The target is a carboxymuconolactone decarboxylase-like domain-containing protein from Pseudomonadota.

Target sequence: MSRVDIQSIEPNAYKAMFELEQFIGQSTLPKDIQELVRLRASLINQCHFCIGMHTSAAEKLGIEKEKLEALKAWPESVLFNDKEKAILAMTDHVTELSSRHVPDDIYEPLKQYLSNSEIAQLIMLIVTINAWNRIGVATAMA

Starting minibinder sequence: GKEELIYELFKEFFKVIRDALEEAHKKIPKEKEGDAEGYAEGAAMALWGKFLKEAKTANEEEIKQLYKKYANIFLSKIEEFVKNN

The two are predicted to dock like this:
């Protein structure tokens, strides 16, 4: 029993996803920050393909393996600075939106580190990786 | 067995992706590097999914050939992206 092959049946769906990636590709957020967000969302959503891809990408950018492993319990780790923790908190809340929502004490700290444009970029990055995670999990890409 | 083989190919595929992007970044404008990364992610996910679907009914030798097929398709897609950017 196989699940749908979206790329084969509805290739325009992936074209739409590529347009989102083009927007993200122009982001001014540092690439290492982007990969931490992508990997954290992928861990929460248990998209194993996305976990593998973004672990590899993060290592290529020079992020230490200890820091990537610490991402599983980032609030307790000293390996993340305050900016990274604010971004990861936002990542968690937007990913688990229905149970955690995005209250002011998650949103407002971002203003200390990010412009409004960068906050918009962060939200779109989280949305985009969550979309990929859902595609991968729903179609059983493991 | 097959599960261990697929896991090793999974790791190999990410090396293929990273090497292809590194070469692509040498040939495209810097502002297009993010576009290339996003394109590669989508293409790789789609192709890996097709590989896994066909691998379900394949033996180990067939799995190796299927991997080579889809890895080569991925590389061709990156080359096409580079030509157009």
């Amino acid at each position: 029993m196989s699940r749908v092959d979206i790329q084969s049946i509805e290739p325009n769906a992936y074209k739409a996803m590529f347009e989102l990636e083009q927007f993200i590709g122009q982001s001014t957020l540092p690439k290492d920050i982007q990969e931490l967000v992508r990997l954290r969302a992928s861990l929460i959503n248990q998209c194993h393909f996305c976990i593998g891809m973004h672990t590899s990408a993060a290592e290529k950018l020079g992020i230490e393996k200890e820091k990537l492993e610490a991402l599983k319990a980032w609030p307790e780790s000293v390996l993340f600075n305050d900016k990274e923790k604010a971004i990861l908190a936002m990542t968690d809340h937007v990913t688990e939106l229905s149970s955690r929502h995005v209250p002011d004490d998650i949103y407002e700290p971002l203003k200390q580190y990010l412009s409004n444009s960068e906050i918009a970029q962060l939200i779109m990055l989280i949305v985009t990786i969550n979309a990929w995670n859902r595609i991968g999990v729903a179609t059983a890409m493991a | 067995g097959k599960e261990e083989l697929i896991y090793e190919l999974f790791k190999e595929f990410f090396k293929v992706i990273r090497d292809a992007l590194e070469e692509a970044h040498k040939k495209i404008p810097k502002e297009k590097e993010g576009d290339a990364e996003g394109y590669a992610e989508g293409a790789a996910m789609a192709l890996w999914g097709k590989f896994l679907k066909e691998a379900k009914t394949a033996n180990e030798e067939e799995i190796k050939q299927l991997y080579k097929k889809y890895a080569n398709i991925f590389l061709s897609k990156i080359e096409e992206f580079v030509k157009n950017n």

All structures and outcomes here are computed predictions, with nothing measured in a laboratory.

The first mutant changes phenylalanine 14 to methionine in binder helix 1, where the aromatic ring lies against target Phe49, Gly52, Met53 and Ser56. It is predicted to bind more tightly and becomes the running best. Met14 keeps these neighbors except Ser56, while binder Glu37 comes near the like-charged target Glu35. A flexible nonpolar chain may fit this patch more comfortably than a rigid ring.

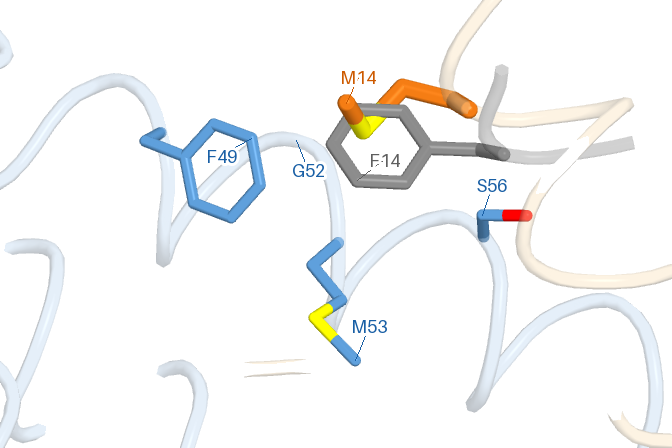
Phenylalanine 14 (old side chain, gray) to methionine (new, orange), with target Phe49, Gly52, Met53 and Ser56 in blue. Only one of the repeated predictions is pictured each time, with dashes for its possible hydrogen bonds; only those that persist from model to model count as bonds in the text.

In binder helix 2, the next edit is glycine 42 to aspartate, at a spot that only grazes target Tyr14 and Trp132. The mutant ranks far worse, so Gly42 stays. The binder can no longer be placed reliably on the target, leaving no new contacts to interpret. A plausible cause is the cost of burying a charge in a narrow space among aromatic rings.

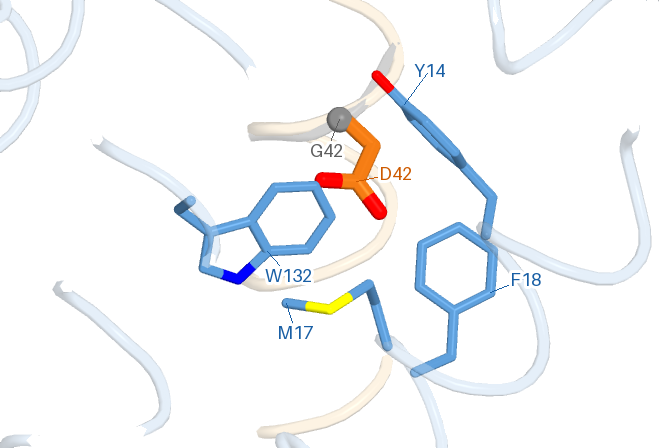
Glycine 42 to aspartate, laid onto the earlier design's pose, with target Tyr14, Met17, Phe18 and Trp132.

Aspartate 35 to leucine alters a helix 2 residue that rests against target Gln22. The modelled interaction gets stronger, and the edit is carried forward. Leu35 still meets Gln22 and also reaches target Phe18, whose ring is probably better served by a hydrocarbon neighbor than by a carboxylate.

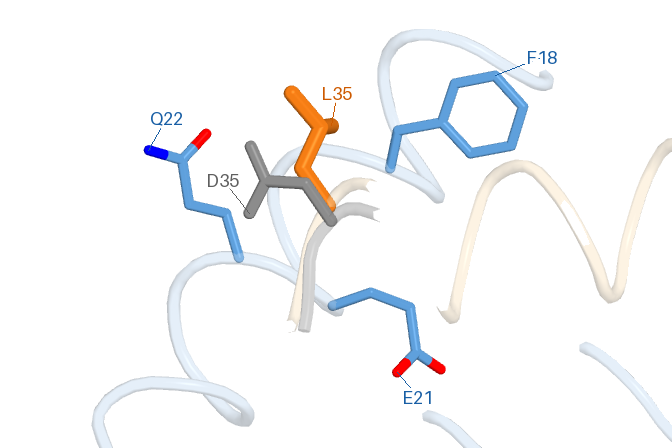
Aspartate 35 to leucine, beside target Phe18, Glu21 and Gln22.

Another mutant takes glycine 42 to phenylalanine. In the running best, this glycine lightly brushes target Gln7, Tyr14 and Trp132. The edit is computed to be strongly unfavorable and is dropped. Phe42 does contact target Ile6, Tyr14, Trp132 and Ile135, but binder Lys53 loses target Ser2. Since both a charged and an aromatic replacement fare badly, the likely problem is space: helix 2 seems to need a very close approach here.

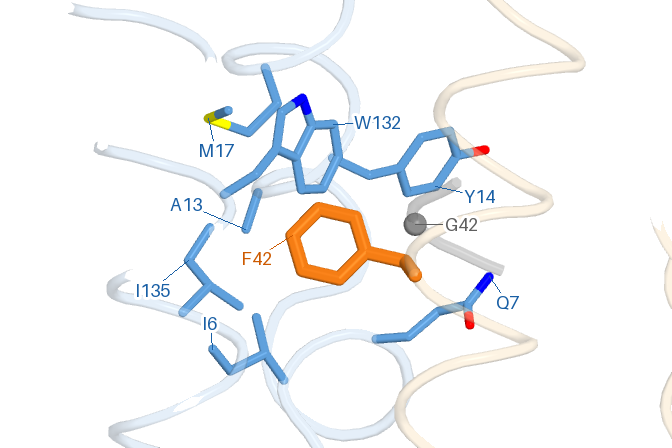
Glycine 42 to phenylalanine, among target residues including Ile6, Tyr14, Trp132 and Ile135.

Tyrosine 39 to phenylalanine removes a hydroxyl from a helix 2 ring that leans on target Phe18. The mutant ranks about the same, and the running best keeps tyrosine. Phe39 preserves the contact, although binder Leu35 slips away from target Gln22. The ring appears to matter more than its hydroxyl.

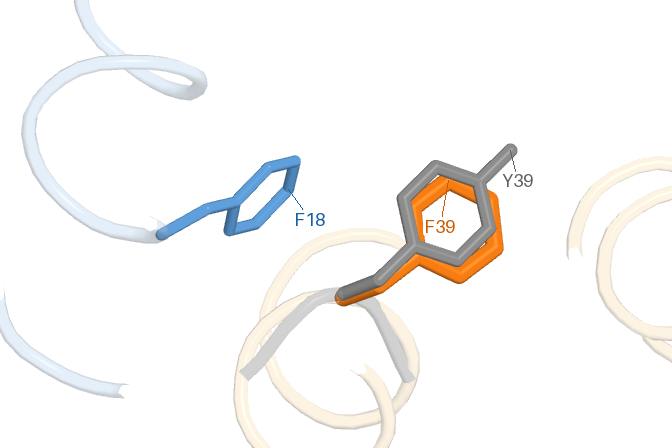
Tyrosine 39 to phenylalanine, next to target Phe18.

Glycine 34 to aspartate adds a side chain where helix 2 skims target Glu21 and Gly25. This mutant is predicted to bind more weakly and is set aside. Asp34 nevertheless touches Gly25 and forms a salt bridge with target Lys31, while binder Ile17 gains target Met53. These contacts do not explain the result, though stripping water from the carboxylate could cost more than the bridge returns.

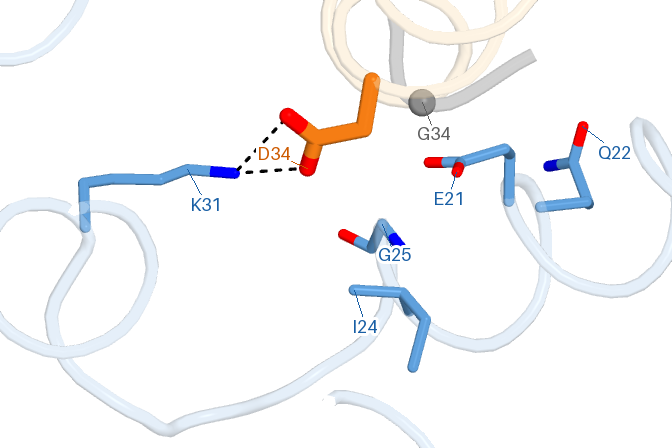
Glycine 34 to aspartate, near target Glu21, Gln22, Ile24, Gly25 and Lys31.

Farther along helix 2, lysine 50 to tryptophan replaces the salt-bridge partner of target Asp5. The modelled interaction is essentially unchanged, so Lys50 remains. Trp50 lies against Asp5 and hydrogen-bonds to it, and contacts shift around binder Arg18, Glu22 and Lys53. The new way of engaging Asp5 may roughly repay the lost charge pairing.

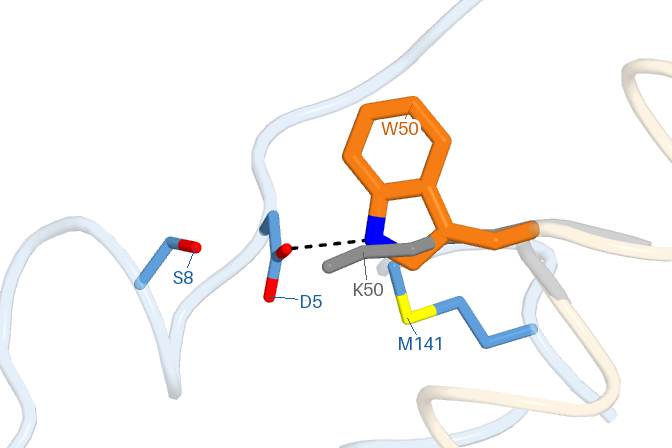
Lysine 50 to tryptophan, with target Asp5, Ser8 and Met141.

The next mutant pairs tyrosine 7 to glutamate in helix 1 with alanine 43 to threonine in helix 2. Tyr7 has no consistent partner on the target, and Ala43 just reaches target Gln7. The pair is computed to be favorable, and both edits join the running best. Glu7 hydrogen-bonds to target His48, while Thr43 brushes target Gln7 and Phe18. Binder Ile17 gains target Met53, and binder Arg18 trades a hydrogen bond to target Ser56 for contact with Ala57. The His48 bond may help, but neither edit is tested alone.

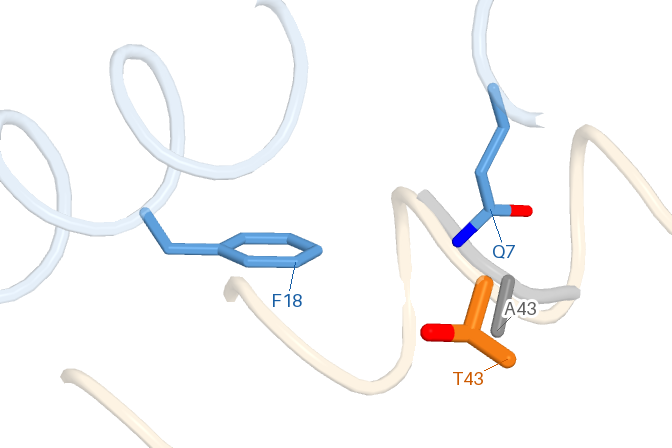
Alanine 43 to threonine, beside target Gln7 and Phe18.

Glycine 49 to leucine enlarges a helix 2 position in faint contact with target Met141. The edit is computed to be neutral and is not kept. Leu49 meets target Ala140, while binder Met45 gains target Ile135 and loses Ala142. Unlike Gly42, this glycine seems to have room beside it, though filling that room brings no evident benefit.

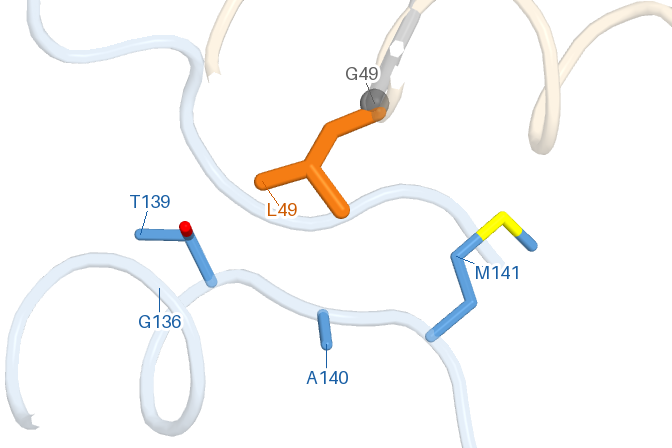
Glycine 49 to leucine, near target Gly136, Thr139, Ala140 and Met141.

A triple mutant combines methionine 14 to arginine with two helix 2 edits, glutamate 31 to glutamine and glutamate 41 to leucine. Met14 covers target Phe49, Gly52 and Met53, and Glu31 grazes target Gln26. Glu41 sits against target Met53, His54 and Trp132, hydrogen-bonding to His54 but lying near the like-charged Glu21. The mutant ranks worse, and all three edits are discarded.

Arg14 hydrogen-bonds to target Ser56 and the Gly52 backbone but leaves Phe49, as does binder Phe13. Gln31 remains peripheral, and Leu41 exchanges target His54 for Phe49. Reduced helix 1 coverage of Phe49 or the missing His54 bond could contribute, but the effects cannot be separated.

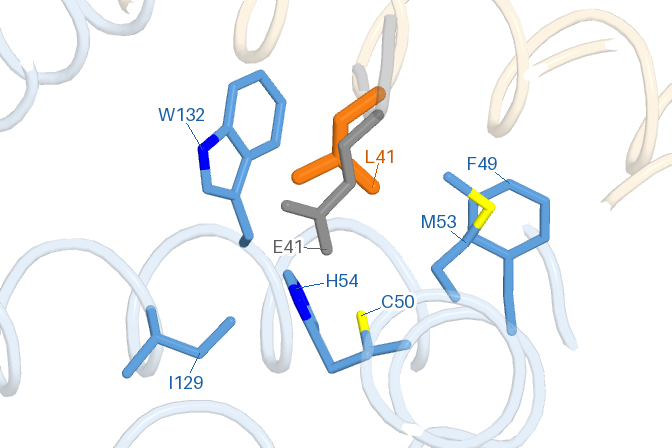
Glutamate 41 to leucine, among target Phe49, Cys50, Met53, His54, Ile129 and Trp132.

Arginine 18 to methionine changes a helix 1 residue that touches target Ala57 and Lys60. With this edit the design is predicted to bind more tightly, making it the running best. Met18 spreads across target Met53, Ser56, Ala57 and Lys60, and binder Asp19 gains a salt bridge to Lys60. Methionine probably extends the nonpolar contact while removing a positive charge from beside the target's lysine.

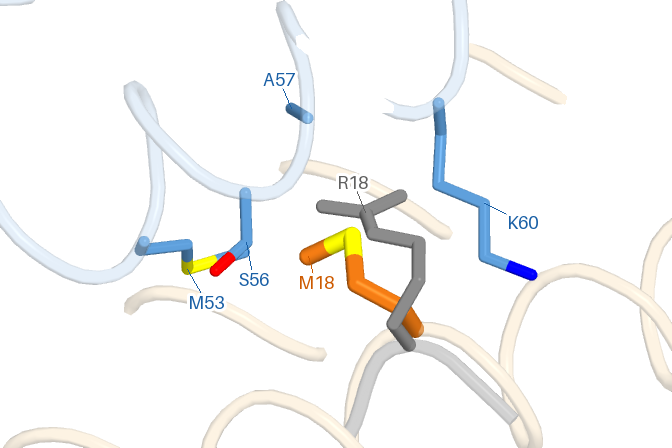
Arginine 18 to methionine, with target Met53, Ser56, Ala57 and Lys60.

In helix 2, glutamate 37 to isoleucine replaces a residue salt-bridged to target Lys31. The modelled interaction gets weaker, and Glu37 is retained. Ile37 makes only glancing contact with target Met53, and binder Ile17 loses target Phe49. The edit appears to give up a useful negative charge for little nonpolar contact.

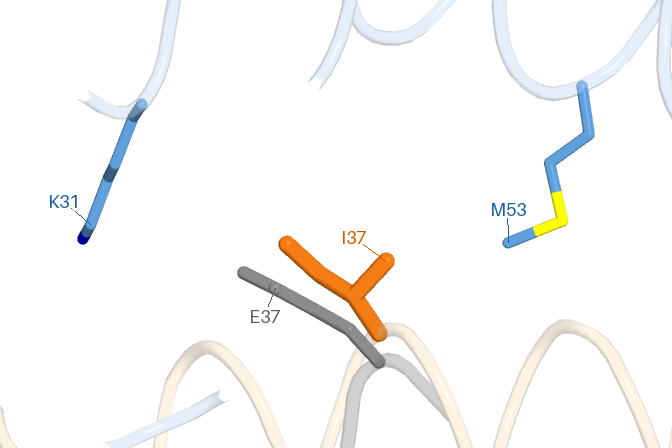
Glutamate 37 to isoleucine, with target Lys31 and Met53.

Next come glutamate 7 to histidine, leucine 35 to histidine and methionine 45 to tyrosine, made together. Glu7 hydrogen-bonds to target His48, and Leu35 contacts target Phe18 and Gln22. Met45, in helix 2, nestles among target Phe49, Trp132, Ile135, Gly136 and Ala142. Predicted to bind far more weakly, this mutant is rejected.

His7 has no lasting contact, and His35 loses Phe18. Tyr45 reaches target Cys47, Cys50 and Met141 and hydrogen-bonds to the Gly136 backbone, but leaves Ile135 and Ala142. Binder Phe10 parts from target His48, and binder Ile17 and Ala44 from target Phe49. The bulky tyrosine may disturb the surrounding fit, although either histidine could also be responsible.

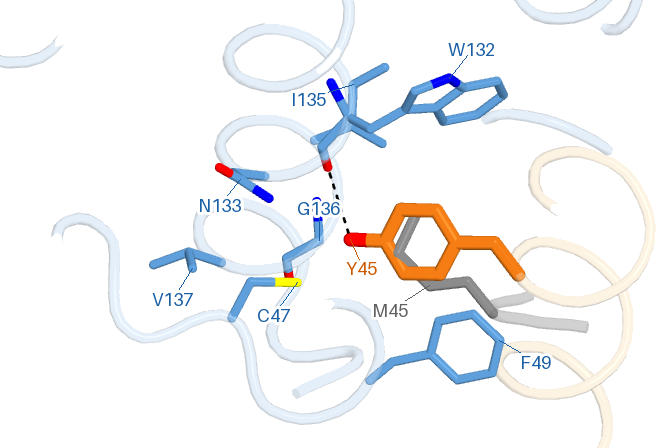
Methionine 45 to tyrosine, among target residues including Cys47, Phe49, Trp132, Ile135 and Gly136.

Another mutant groups glutamate 37 to aspartate, alanine 46 to glycine and lysine 50 to glutamate, all in helix 2. Glu37 pairs with target Lys31, Ala46 touches target Gln7, and Lys50 engages target Asp5 and Ser8. Predicted binding hardly changes, and the running best stands.

Asp37 loses the salt bridge, Gly46 only skims target Met141, and Glu50 hydrogen-bonds to target Ser2 while sitting near the like-charged Asp5. New hydrogen bonds from binder Glu31 to target Gln22 and binder Thr43 to target Gln7 may compensate. An acidic residue at 37 might also suffice without a direct bridge.

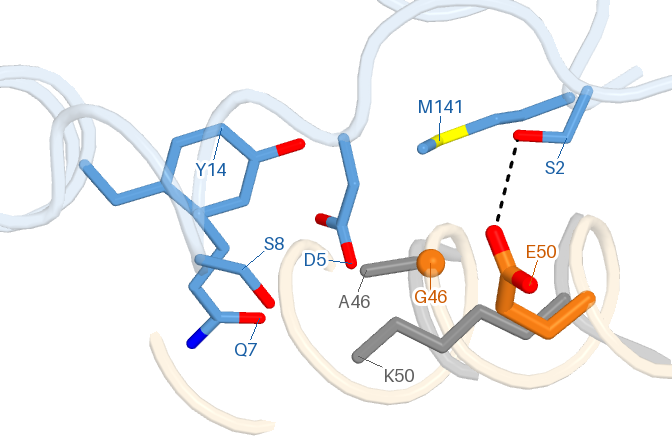
Lysine 50 to glutamate and alanine 46 to glycine, with target Ser2, Asp5, Gln7, Ser8, Tyr14 and Met141.

Tyrosine 39 to phenylalanine is now made in the updated running best, where Tyr39 still adjoins target Phe18. The edit is computed to be neutral and is left out. Phe39 holds the same contact, again suggesting that the hydroxyl adds little.

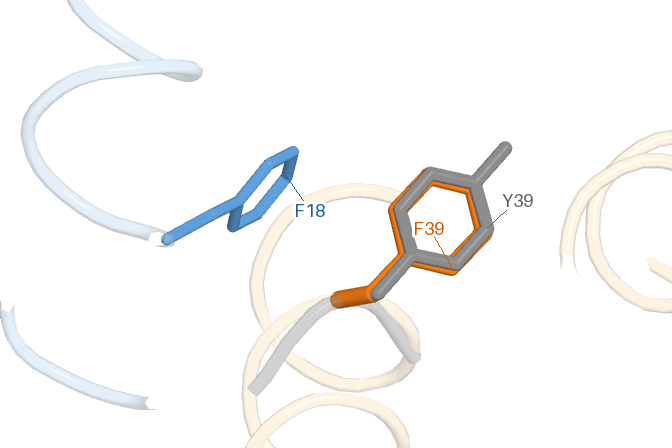
Tyrosine 39 to phenylalanine, beside target Phe18.

The following mutant carries glutamate 41 to glutamine, alanine 46 to threonine and isoleucine 78 to valine. Glu41 touches target Met53 and Trp132 and hydrogen-bonds to His54, close to Glu21. Ala46 meets target Gln7, while Ile78, in helix 3, makes no regular target contact. The combination ranks better and becomes the running best.

Gln41 keeps Met53 and Trp132, shedding both the His54 bond and the charge conflict with Glu21. Thr46 hydrogen-bonds to Gln7 and reaches target Met141. Binder Thr43 also bonds to Gln7, and binder Glu31 and Leu35 gain backbone hydrogen bonds with target Gln22. Less repulsion and added hydrogen bonding are plausible reasons, though no single edit can be credited.

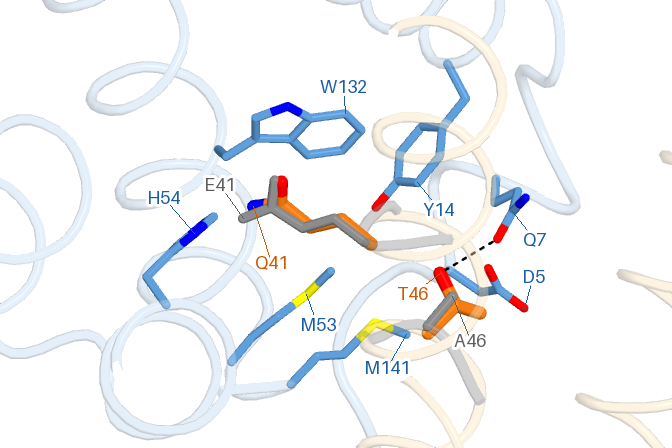
Glutamate 41 to glutamine and alanine 46 to threonine, with target residues including Gln7, Met53, His54, Trp132 and Met141.

Leucine 35 to tyrosine, glycine 42 to alanine and glycine 49 to serine are then combined in helix 2. Leu35 contacts target Phe18 and Gln22. Gly42 lightly touches target Gln7, Tyr14, Phe18 and Trp132, as Gly49 does target Met141. The modelled interaction gets much weaker, so none is kept.

Tyr35 retains its neighbors but loses the backbone bond to Gln22, Ala42 presses against Tyr14, Phe18 and Trp132, and Ser49 stays marginal. Binder Glu7 loses target His48, binder Ile17 target Phe49, and binder Met45 target Gly136. Crowding at 42 would fit the earlier mutants there, but alanine is not tested alone.

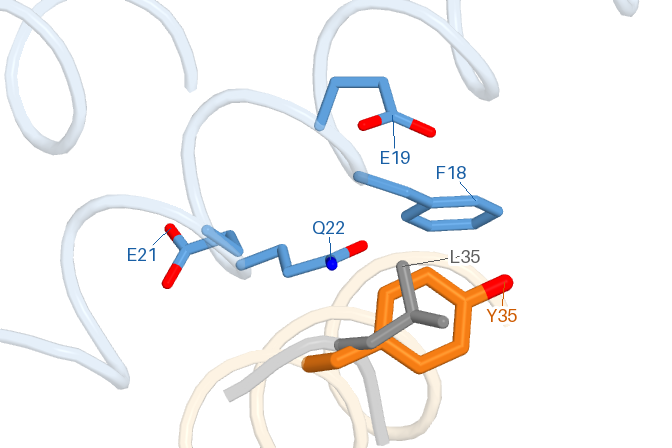
Leucine 35 to tyrosine, near target Phe18, Glu19, Glu21 and Gln22.

Tyrosine 39 to phenylalanine is tried in this running best too, with Tyr39 resting on target Phe18. The mutant ranks about level, and tyrosine stays. Phe39 maintains that contact, while binder Thr46 loses some contact with target Gln7. Either ring appears adequate.

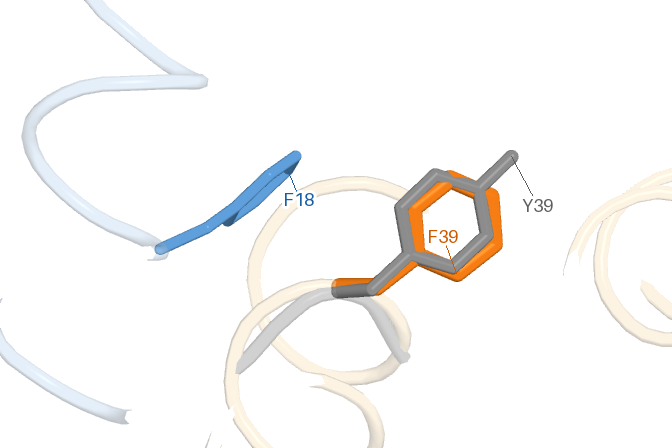
Tyrosine 39 to phenylalanine, with target Phe18.

The best design overall is the running best reached with Gln41, Thr46 and Val78, which also carries Glu7, Met14, Met18, Leu35 and Thr43. It ranks far better than the start, and its interface is predicted with confidence.

Final sequence: GKEELIEELFKEFMKVIMDALEEAHKKIPKEKEGLAEGYAQGTAMTLWGKFLKEAKTANEEEIKQLYKKYANIFLSKVEEFVKNN

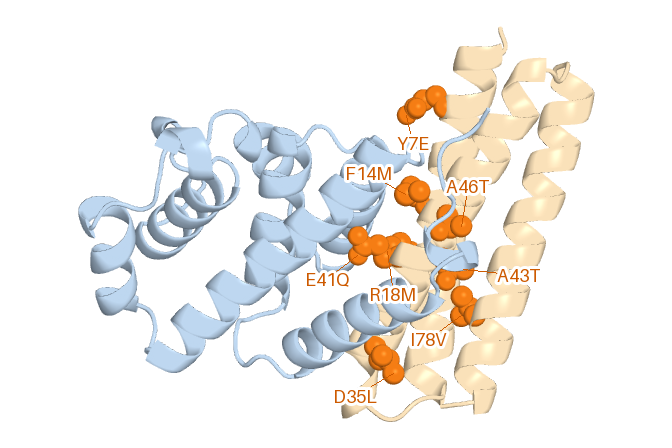
The final complex, with the target pale blue, the binder pale orange and side chains that differ from the start as orange spheres.

Against this target, the predictions favor a nonpolar face built from two binder helices. On helix 1, Phe10, Phe13, Met14 and Ile17 gather around target Phe49, and Met18 extends the surface over target Met53 and Ala57. Single edits support flexible, nonpolar methionine at both 14 and 18. On helix 2, leucine at 35 and either tyrosine or phenylalanine at 39 cover target Phe18. Binder Ala44, Met45 and Trp48 also meet target Phe49, with Met45 reaching on to target Trp132 and Ile135. Position 42 is best left as glycine, apparently to let the helix lie close to target Tyr14 and Trp132.

Around this core, the favored design places polar partners: binder Asp19 and Glu22 for target Lys60, binder Glu33 for target Lys31, and a replaceable binder Lys50 for target Asp5. Glutamate at 7 facing target His48, threonines at 43 and 46 facing target Gln7, and neutral glutamine at 41 are supported only as parts of combined edits.

The predictions disfavor bulk or charge at binder position 42, aspartate at 34 and isoleucine in place of the acidic residue at 37. With less certainty, because other edits accompany them, they also argue against arginine at 14, histidine or tyrosine at 35 and tyrosine at 45. Added contacts alone do not ensure tighter predicted binding, since a side chain must also suit the space and the charges around it.